The target was a DUF4404 family protein from Burkholderiales, or possibly one domain of it.

Target sequence: MSQVDRLIEQHILESESHLRHIDELMDQARETSAPLHPALQARLSEIDQMRQAVADDLAGLRMDTGSGDPVQVRSTLQTLGAELEKALAAVMDTGRH

Starting nanobody, numbered sequentially along the chain: QVQLQESGGGLVQAGGSLRLSCAASGSSGIINFMGWYRQAPGKQREFVAISYSSLTLYAGSVKGRFTISRDNAKNTVYLQMNSLEPEDTAVYYCNVRYKGVDYWGQGTQVTVSA

In silico complex, binder last:
Amino acid sequence: MSQVDRLIEQHILESESHLRHIDELMDQARETSAPLHPALQARLSEIDQMRQAVADDLAGLRMDTGSGDPVQVRSTLQTLGAELEKALAAVMDTGRH
Amino acid sequence: QVQLQESGGGLVQAGGSLRLSCAASGSSGIINFMGWYRQAPGKQREFVAISYSSLTLYAGSVKGRFTISRDNAKNTVYLQMNSLEPEDTAVYYCNVRYKGVDYWGQGTQVTVSA
């Protein structure tokens, strides 16, 4: 396996980890918080739309179909995860009052 | 190699508007990821807006006030900033990701006075 192949594989593995984390947070939010908070539902929908597009590109990288960019995919998933965490934190703070 | 040229920053009073531009040159095709980040003094660089393919996403603090747009024929991304607040004061960076490489602009200063 070449140096380049190892770096691409690392990006894919990191991206799959970010995607699993996003999915876990979204599942948790849908079960507990989103039904009570329409603004959270709207934000989850926005994040999920971009998540779906990036997940399709990630699947293409894994299958070596050449459509996705490993850096774009990883960085976008990191951003989505961070935004999802911010949205959940804001609701949890509100729920404590 | 992609080169980025940012413009449009400056000094504006609270409630005012600015439009940032970032032109990407040196690519042989359409750039699918273009975005804006900002860094205020003493803070970490933070996400502002991204355009991924045909989708957009904004930081919660700027949604409704800022609009990202792009002109694919010119490989140029714009950030229209309305209803500016002093908290928007920062250096704004254009970010482009193309063929496995991450490109950053030099940054343009935006200062919003009370």

All structures and binding changes here were computed predictions, not measurements.

## Step 1

The binder received F33→L/S53→E. In CDR1, F33 had packed against target Q72, while S53 in CDR2 had no steady contact. The pair was predicted to bind far worse and was dropped. The variant had no reliable pose, so neither change could be singled out.

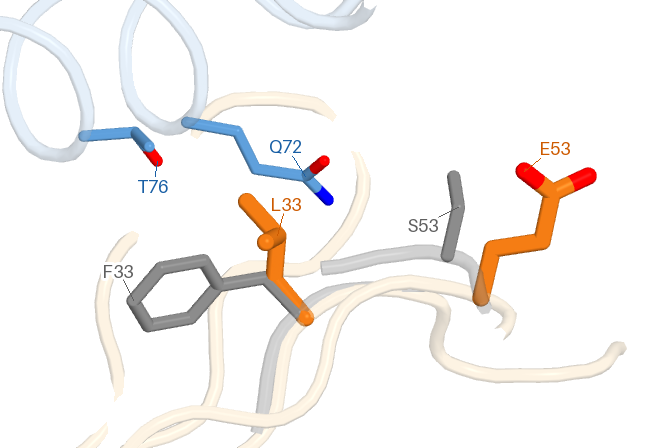
F33→L/S53→E on the parent's pose near target Q72 and T76, with old side chains gray, new ones orange and target residues blue. Here and below, any dashes link polar atoms that lie close in one sampled model; the description keeps to bonds found in a majority of the models.

## Step 2

F33→Y/L57→D changed the binder's contact with target Q72 and a CDR2 leucine resting on target M50. For predicted binding, this was highly detrimental. No dependable pose emerged, but a charged aspartate would plausibly be a poor partner for the nonpolar methionine.

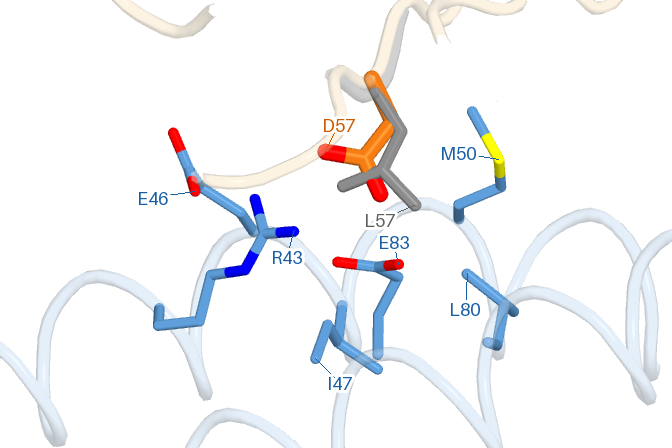
L57→D on the parent's pose, near target R43, E46 and M50.

## Step 3

N32→L/K99→R replaced a CDR1 residue that grazed target Q72 and a CDR3 lysine with a backbone hydrogen bond to target D69. The variant seemed, in the model, to bind less strongly than the parent sequence. Its placement was uncertain and the cause unclear.

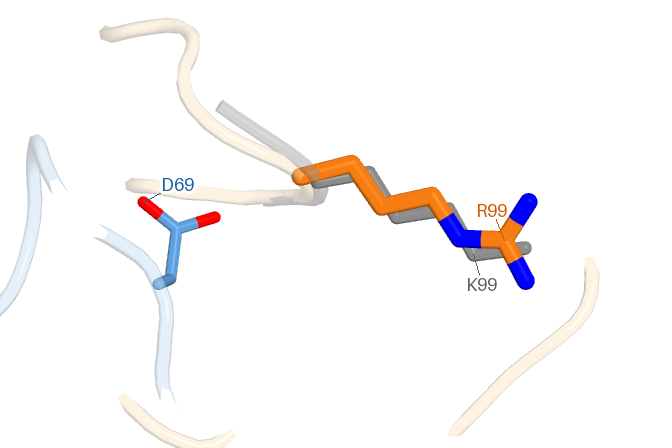
K99→R on the parent's pose, beside target D69.

## Step 4

I50→L/Y52→P altered two CDR2 residues touching target M50. Y52 had also packed against target A53, V54, D57, Q72 and T76, and hydrogen-bonded to D57. The computed effect was to weaken binding greatly. The pose was unresolved, though proline could hardly have supplied the tyrosine's reach or its hydroxyl.

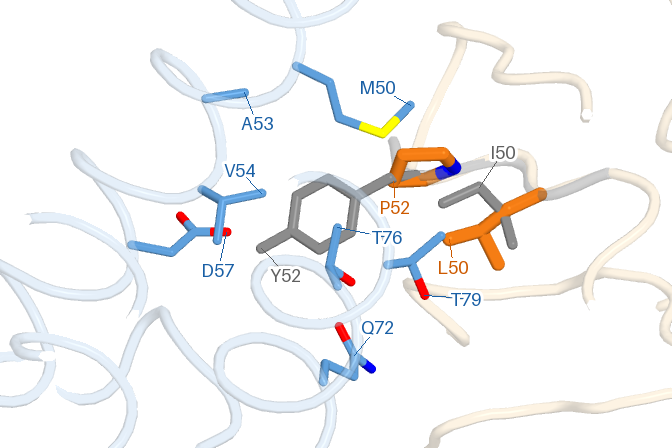
I50→L/Y52→P on the parent's pose, near target M50, D57 and T76.

## Step 5

In I50→H/R97→E, the isoleucine had touched target M50. R97, in CDR3, had packed against target Q72 and S75, with a backbone hydrogen bond to Q72. With these changes, predicted binding was reduced, and no trustworthy pose remained. Added polarity beside M50 or a negative charge near target D69 may have contributed.

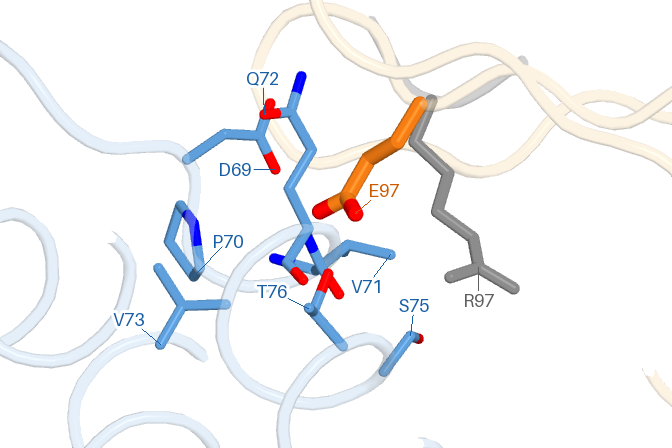
R97→E on the parent's pose, near target D69, Q72 and S75.

## Step 6

F33→T/Y52→M replaced the binder's two aromatic rings against target Q72, including the tyrosine bonded to target D57. Afterward, the binder was expected to hold on far more loosely than the parent sequence. The model could not place it reliably. Methionine kept hydrophobic character but probably could not stand in for a broad ring with a hydrogen-bond donor.

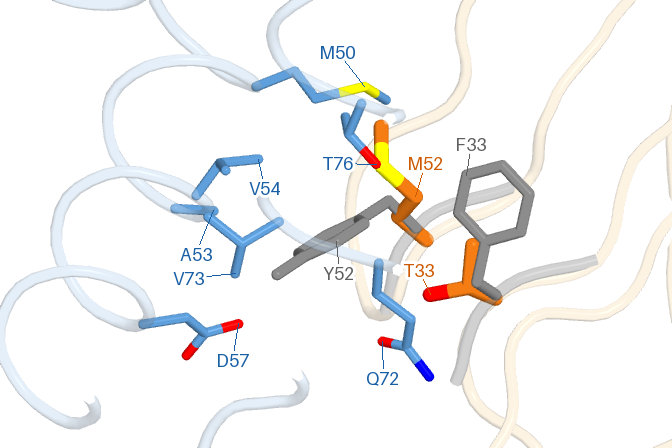
F33→T/Y52→M on the parent's pose, near target M50, D57 and Q72.

## Step 7

F33→N/S54→D changed the ring against target Q72 and a CDR2 serine with no steady contact. Given this pair, the binder was predicted to bind better, and it became the parent sequence.

N33 still packed against Q72 and now hydrogen-bonded to it, while binder D54 made no steady contact. Binder K63 was no longer close to the like-charged target R43, although the backbone bonds from binder R97 and K99 were lost. Pairing two amides may have helped, but the changes were not tested separately.

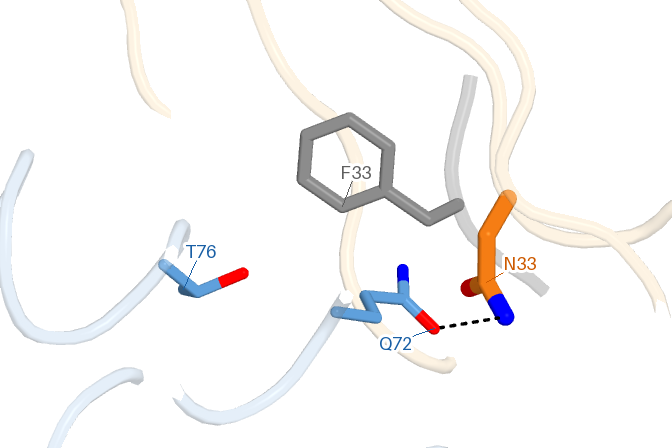
F33→N beside target Q72 and T76.

## Step 8

Y52→A/Y58→F changed two CDR2 tyrosines, the first bonded to target D57 and the second making a backbone hydrogen bond to target R43. In terms of predicted binding, this was very harmful. No convincing pose was found. Shrinking binder position 52 to a methyl group seemed the likelier cause, since phenylalanine at 58 removed only a hydroxyl.

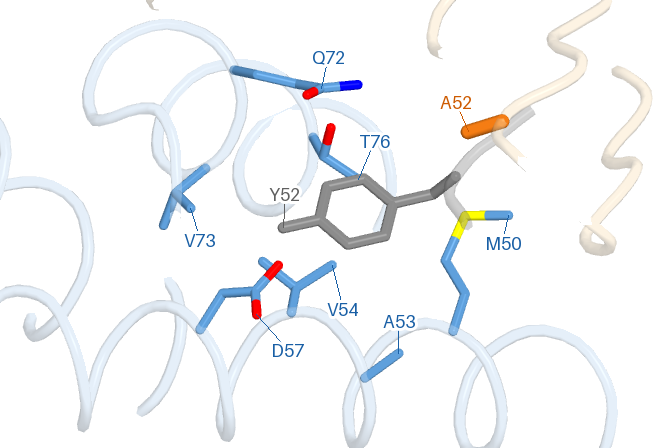
Y52→A on the parent's pose, near target M50, V54 and D57.

## Step 9

Y58→L/G100→Q changed binder residues that had made only backbone hydrogen bonds, to target R43 and D69 respectively. The variant appeared in the model to bind more strongly than the parent sequence, and both changes were carried forward.

Both bonds survived, and Q100 in CDR3 added packing against target D69 and P70. That extra surface may explain the gain, although L58 could have shared in it.

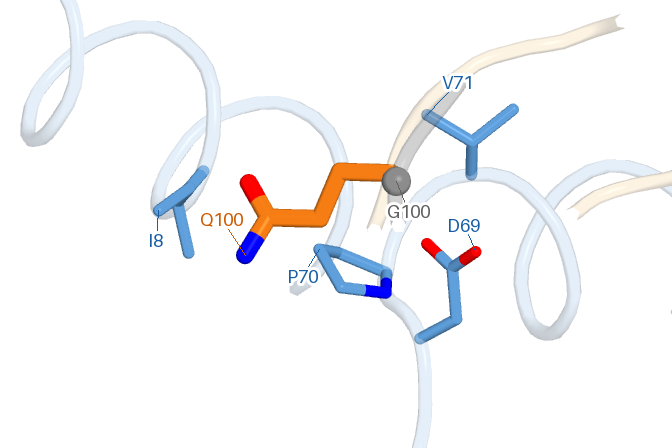
G100→Q near target D69, P70 and V71.

## Step 10

Y52→E/L58→E put acids in place of the tyrosine bonded to target D57 and the leucine bonded through its backbone to target R43. The predicted result was much weaker binding, with no settled pose. Beyond the loss of the ring, glutamate at 52 may have been repelled by D57.

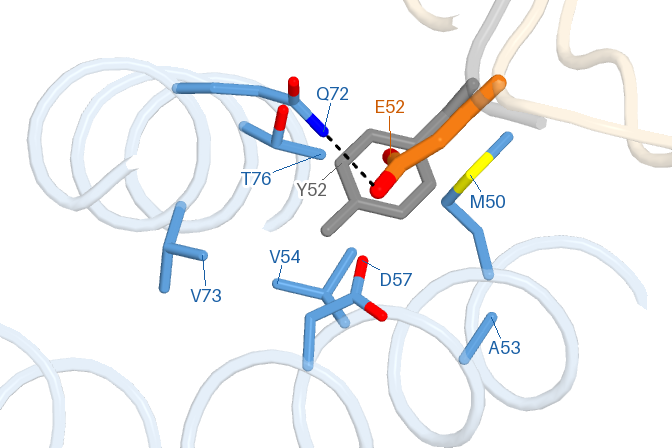
Y52→E near target M50, D57 and Q72.

## Step 11

L57→M/L58→P changed neighboring binder leucines that had contacted target M50 and R43 respectively. With both applied, modelled binding fell sharply and the pose became unreliable. Proline restricts the backbone and lacks an amide hydrogen, so it may have disturbed the segment that bonded to R43.

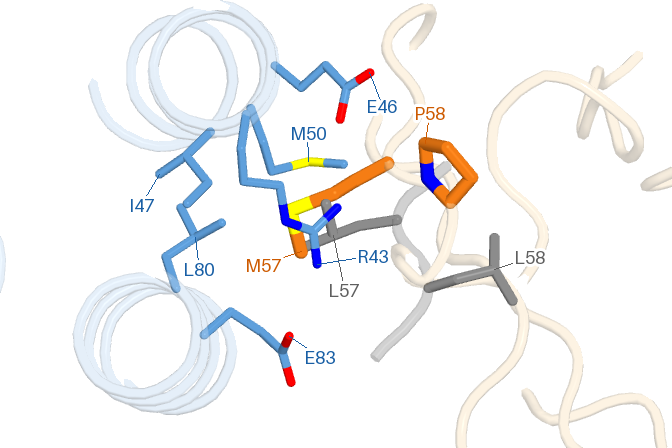
L57→M/L58→P near target R43, E46 and M50.

## Step 12

N33→S/Y52→W changed two binder residues packed against target Q72, with Y52 also contacting target M50, V54, D57 and T76. The resulting grip was predicted to be far looser than that of the parent sequence.

S33 still touched Q72. W52 kept the tyrosine's packing partners and added target V73, but lost the hydrogen bond to D57. This suggested that aromatic bulk could not replace a well-placed hydroxyl, though the serine may also have cost something.

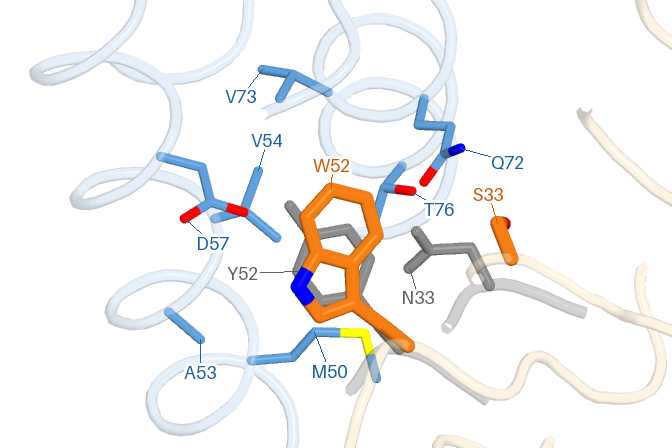
N33→S/Y52→W near target D57, Q72 and V73.

## Step 13

I50→F/L57→E replaced two aliphatic binder residues that lay against target M50. With this pair, the binder was expected to bind much worse. Its position could not be established. A larger ring may have crowded the methionine, and the acid would have removed nonpolar cover from it.

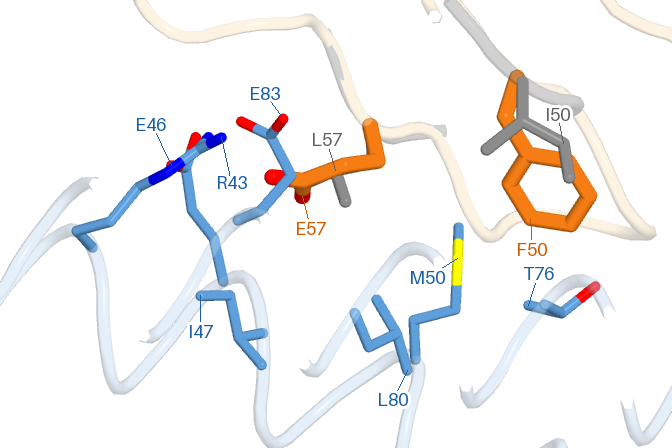
I50→F/L57→E on the parent's pose, near target E46, M50 and T76.

## Step 14

Y52→S/R97→S shortened the tyrosine bonded to target D57 and the arginine that by then packed against target V71, Q72 and S75 and hydrogen-bonded to S75. For computed binding, this was severely detrimental. No firm pose emerged. Serine offered a hydroxyl but was probably too short to reach the same partners.

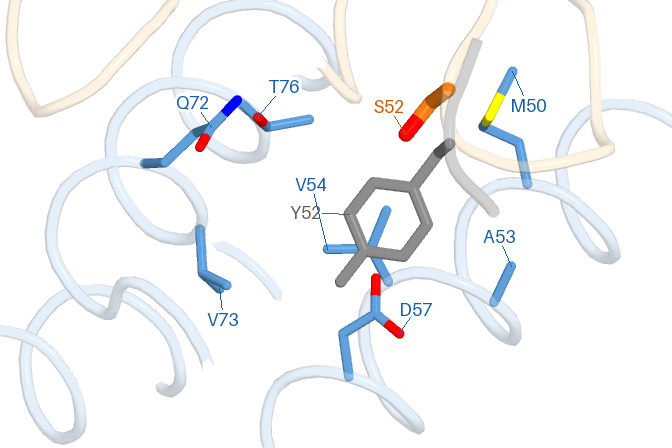
Y52→S near target M50, D57 and T76.

## Step 15

R97→K/K99→E changed the arginine lying against target V71, Q72 and S75 and a lysine that now only brushed target D69. The variant was modelled as binding more strongly than the parent sequence, and took its place.

K97 kept the packing and the S75 bond and regained a backbone bond to Q72. E99 made a backbone bond to D69. These restored bonds may account for the gain. The contacts did not explain why an acid was accepted so near an aspartate.

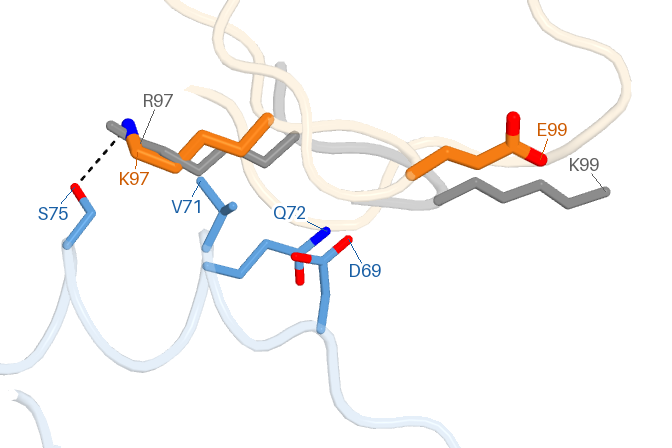
R97→K/K99→E near target D69, V71, Q72 and S75.

## Step 16

L57→W/Q100→D replaced the leucine on target M50 and the glutamine that packed against target P70 and made a backbone bond to D69. The predicted effect was to weaken binding substantially, and no credible pose remained. Tryptophan may have fitted poorly beside M50, while aspartate added another negative charge near D69.

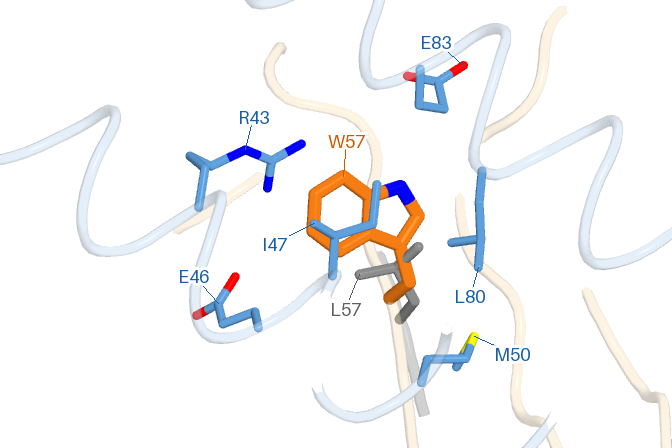
L57→W near target E46, M50 and L80.

## Step 17

I50→F/Q100→G enlarged a binder residue touching target M50 and removed the side chain against target P70. With these applied, predicted binding was greatly reduced.

F50 reached target T76 and T79 as well as M50, while G100 kept the D69 bond but lost P70. Glycine had been workable in earlier parent sequences, so crowding by the ring was a plausible contributor alongside the lost packing.

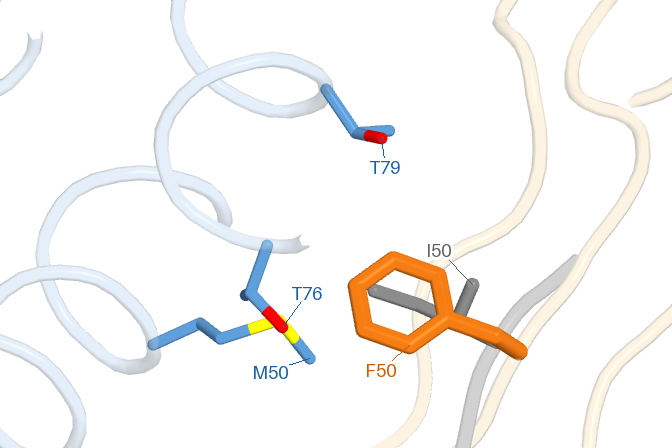
I50→F among target M50, T76 and T79.

## Step 18

Y52→L/L55→E changed the tyrosine bonded to target D57 and a CDR2 leucine packed against target Q49 and M50. Afterward, the binder was predicted to hold on much more loosely than the parent sequence. The pose was indeterminate, but losing the D57 bond and placing a charge beside M50 were both plausible costs.

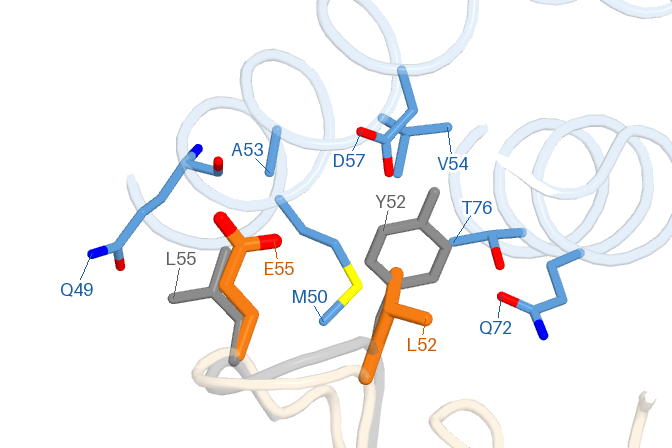
Y52→L/L55→E on the parent's pose, near target Q49, M50 and D57.

## Step 19

N32→L/Q100→D changed the asparagine that skimmed target Q72 and the glutamine contacting target D69 and P70. Given both, the binder was expected to bind far worse.

L32 packed against Q72, and both it and binder N33 made backbone bonds to that residue. D100 left D69 and P70 for target V71 and a salt bridge with target R74. Three other contacts disappeared: binder L55 with target Q49, binder K97 with target V71, and the backbone bond from binder G60 to target E83. The new contacts apparently did not compensate for this rearrangement.

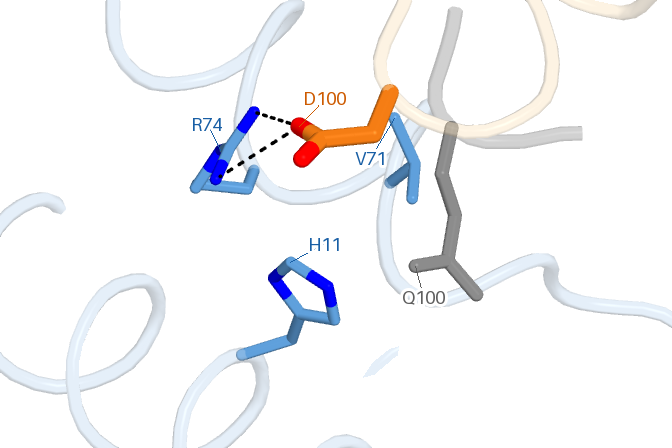
Q100→D near target H11, V71 and R74, with the parent laid onto the new pose.

## What the predictions favored

The best design came from step 15 and carried F33→N/S54→D/Y58→L/R97→K/K99→E/G100→Q. It had a confidently modelled interface and was predicted to bind far better than the starting nanobody.

Final sequence: QVQLQESGGGLVQAGGSLRLSCAASGSSGIINNMGWYRQAPGKQREFVAISYSDLTLLAGSVKGRFTISRDNAKNTVYLQMNSLEPEDTAVYYCNVKYEQVDYWGQGTQVTVSA

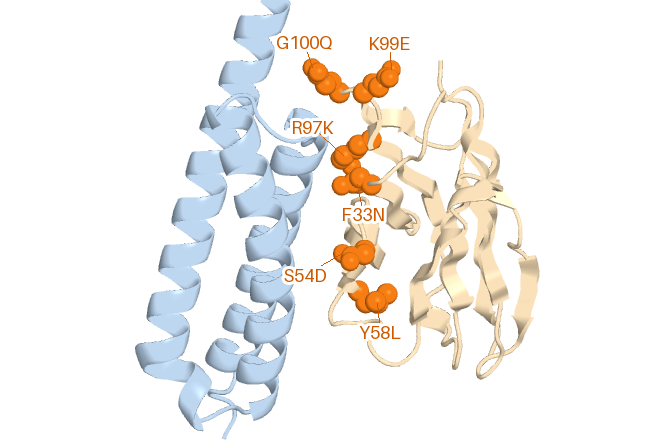
The final complex, with the target pale blue, the binder pale orange and the changed side chains as orange spheres.

Every step changed two residues, so preferences at single positions remained inferences. The predictions favored tyrosine at binder position 52, spanning target M50, V54, Q72 and T76 and hydrogen-bonding to D57. Every variant that replaced it fared far worse, even with tryptophan. Around target M50, they favored the medium-sized aliphatic side chains of binder I50, L55 and L57. Variants with acids or larger rings there did poorly, as did those with the conservative I50→L and L57→M, although these had disruptive proline partners.

Near target Q72, the predictions favored a small amide at binder position 33, which ended up hydrogen-bonded to target T76. They also favored a long basic residue at 97, lying along target V71, Q72 and S75. Binder E99 and Q100 held target D69 through backbone bonds, with the neutral glutamine also covering P70. Binder L58 likewise bonded to target R43 through its backbone. In the framework, which was never varied, F47 packed against target T79 and E83, G60 bonded to E83, and K63 formed a salt bridge with target E46.

The predictions argued against replacing binder Y52, adding charge or bulk around target M50, and using proline at binder position 58 or aspartate at 100.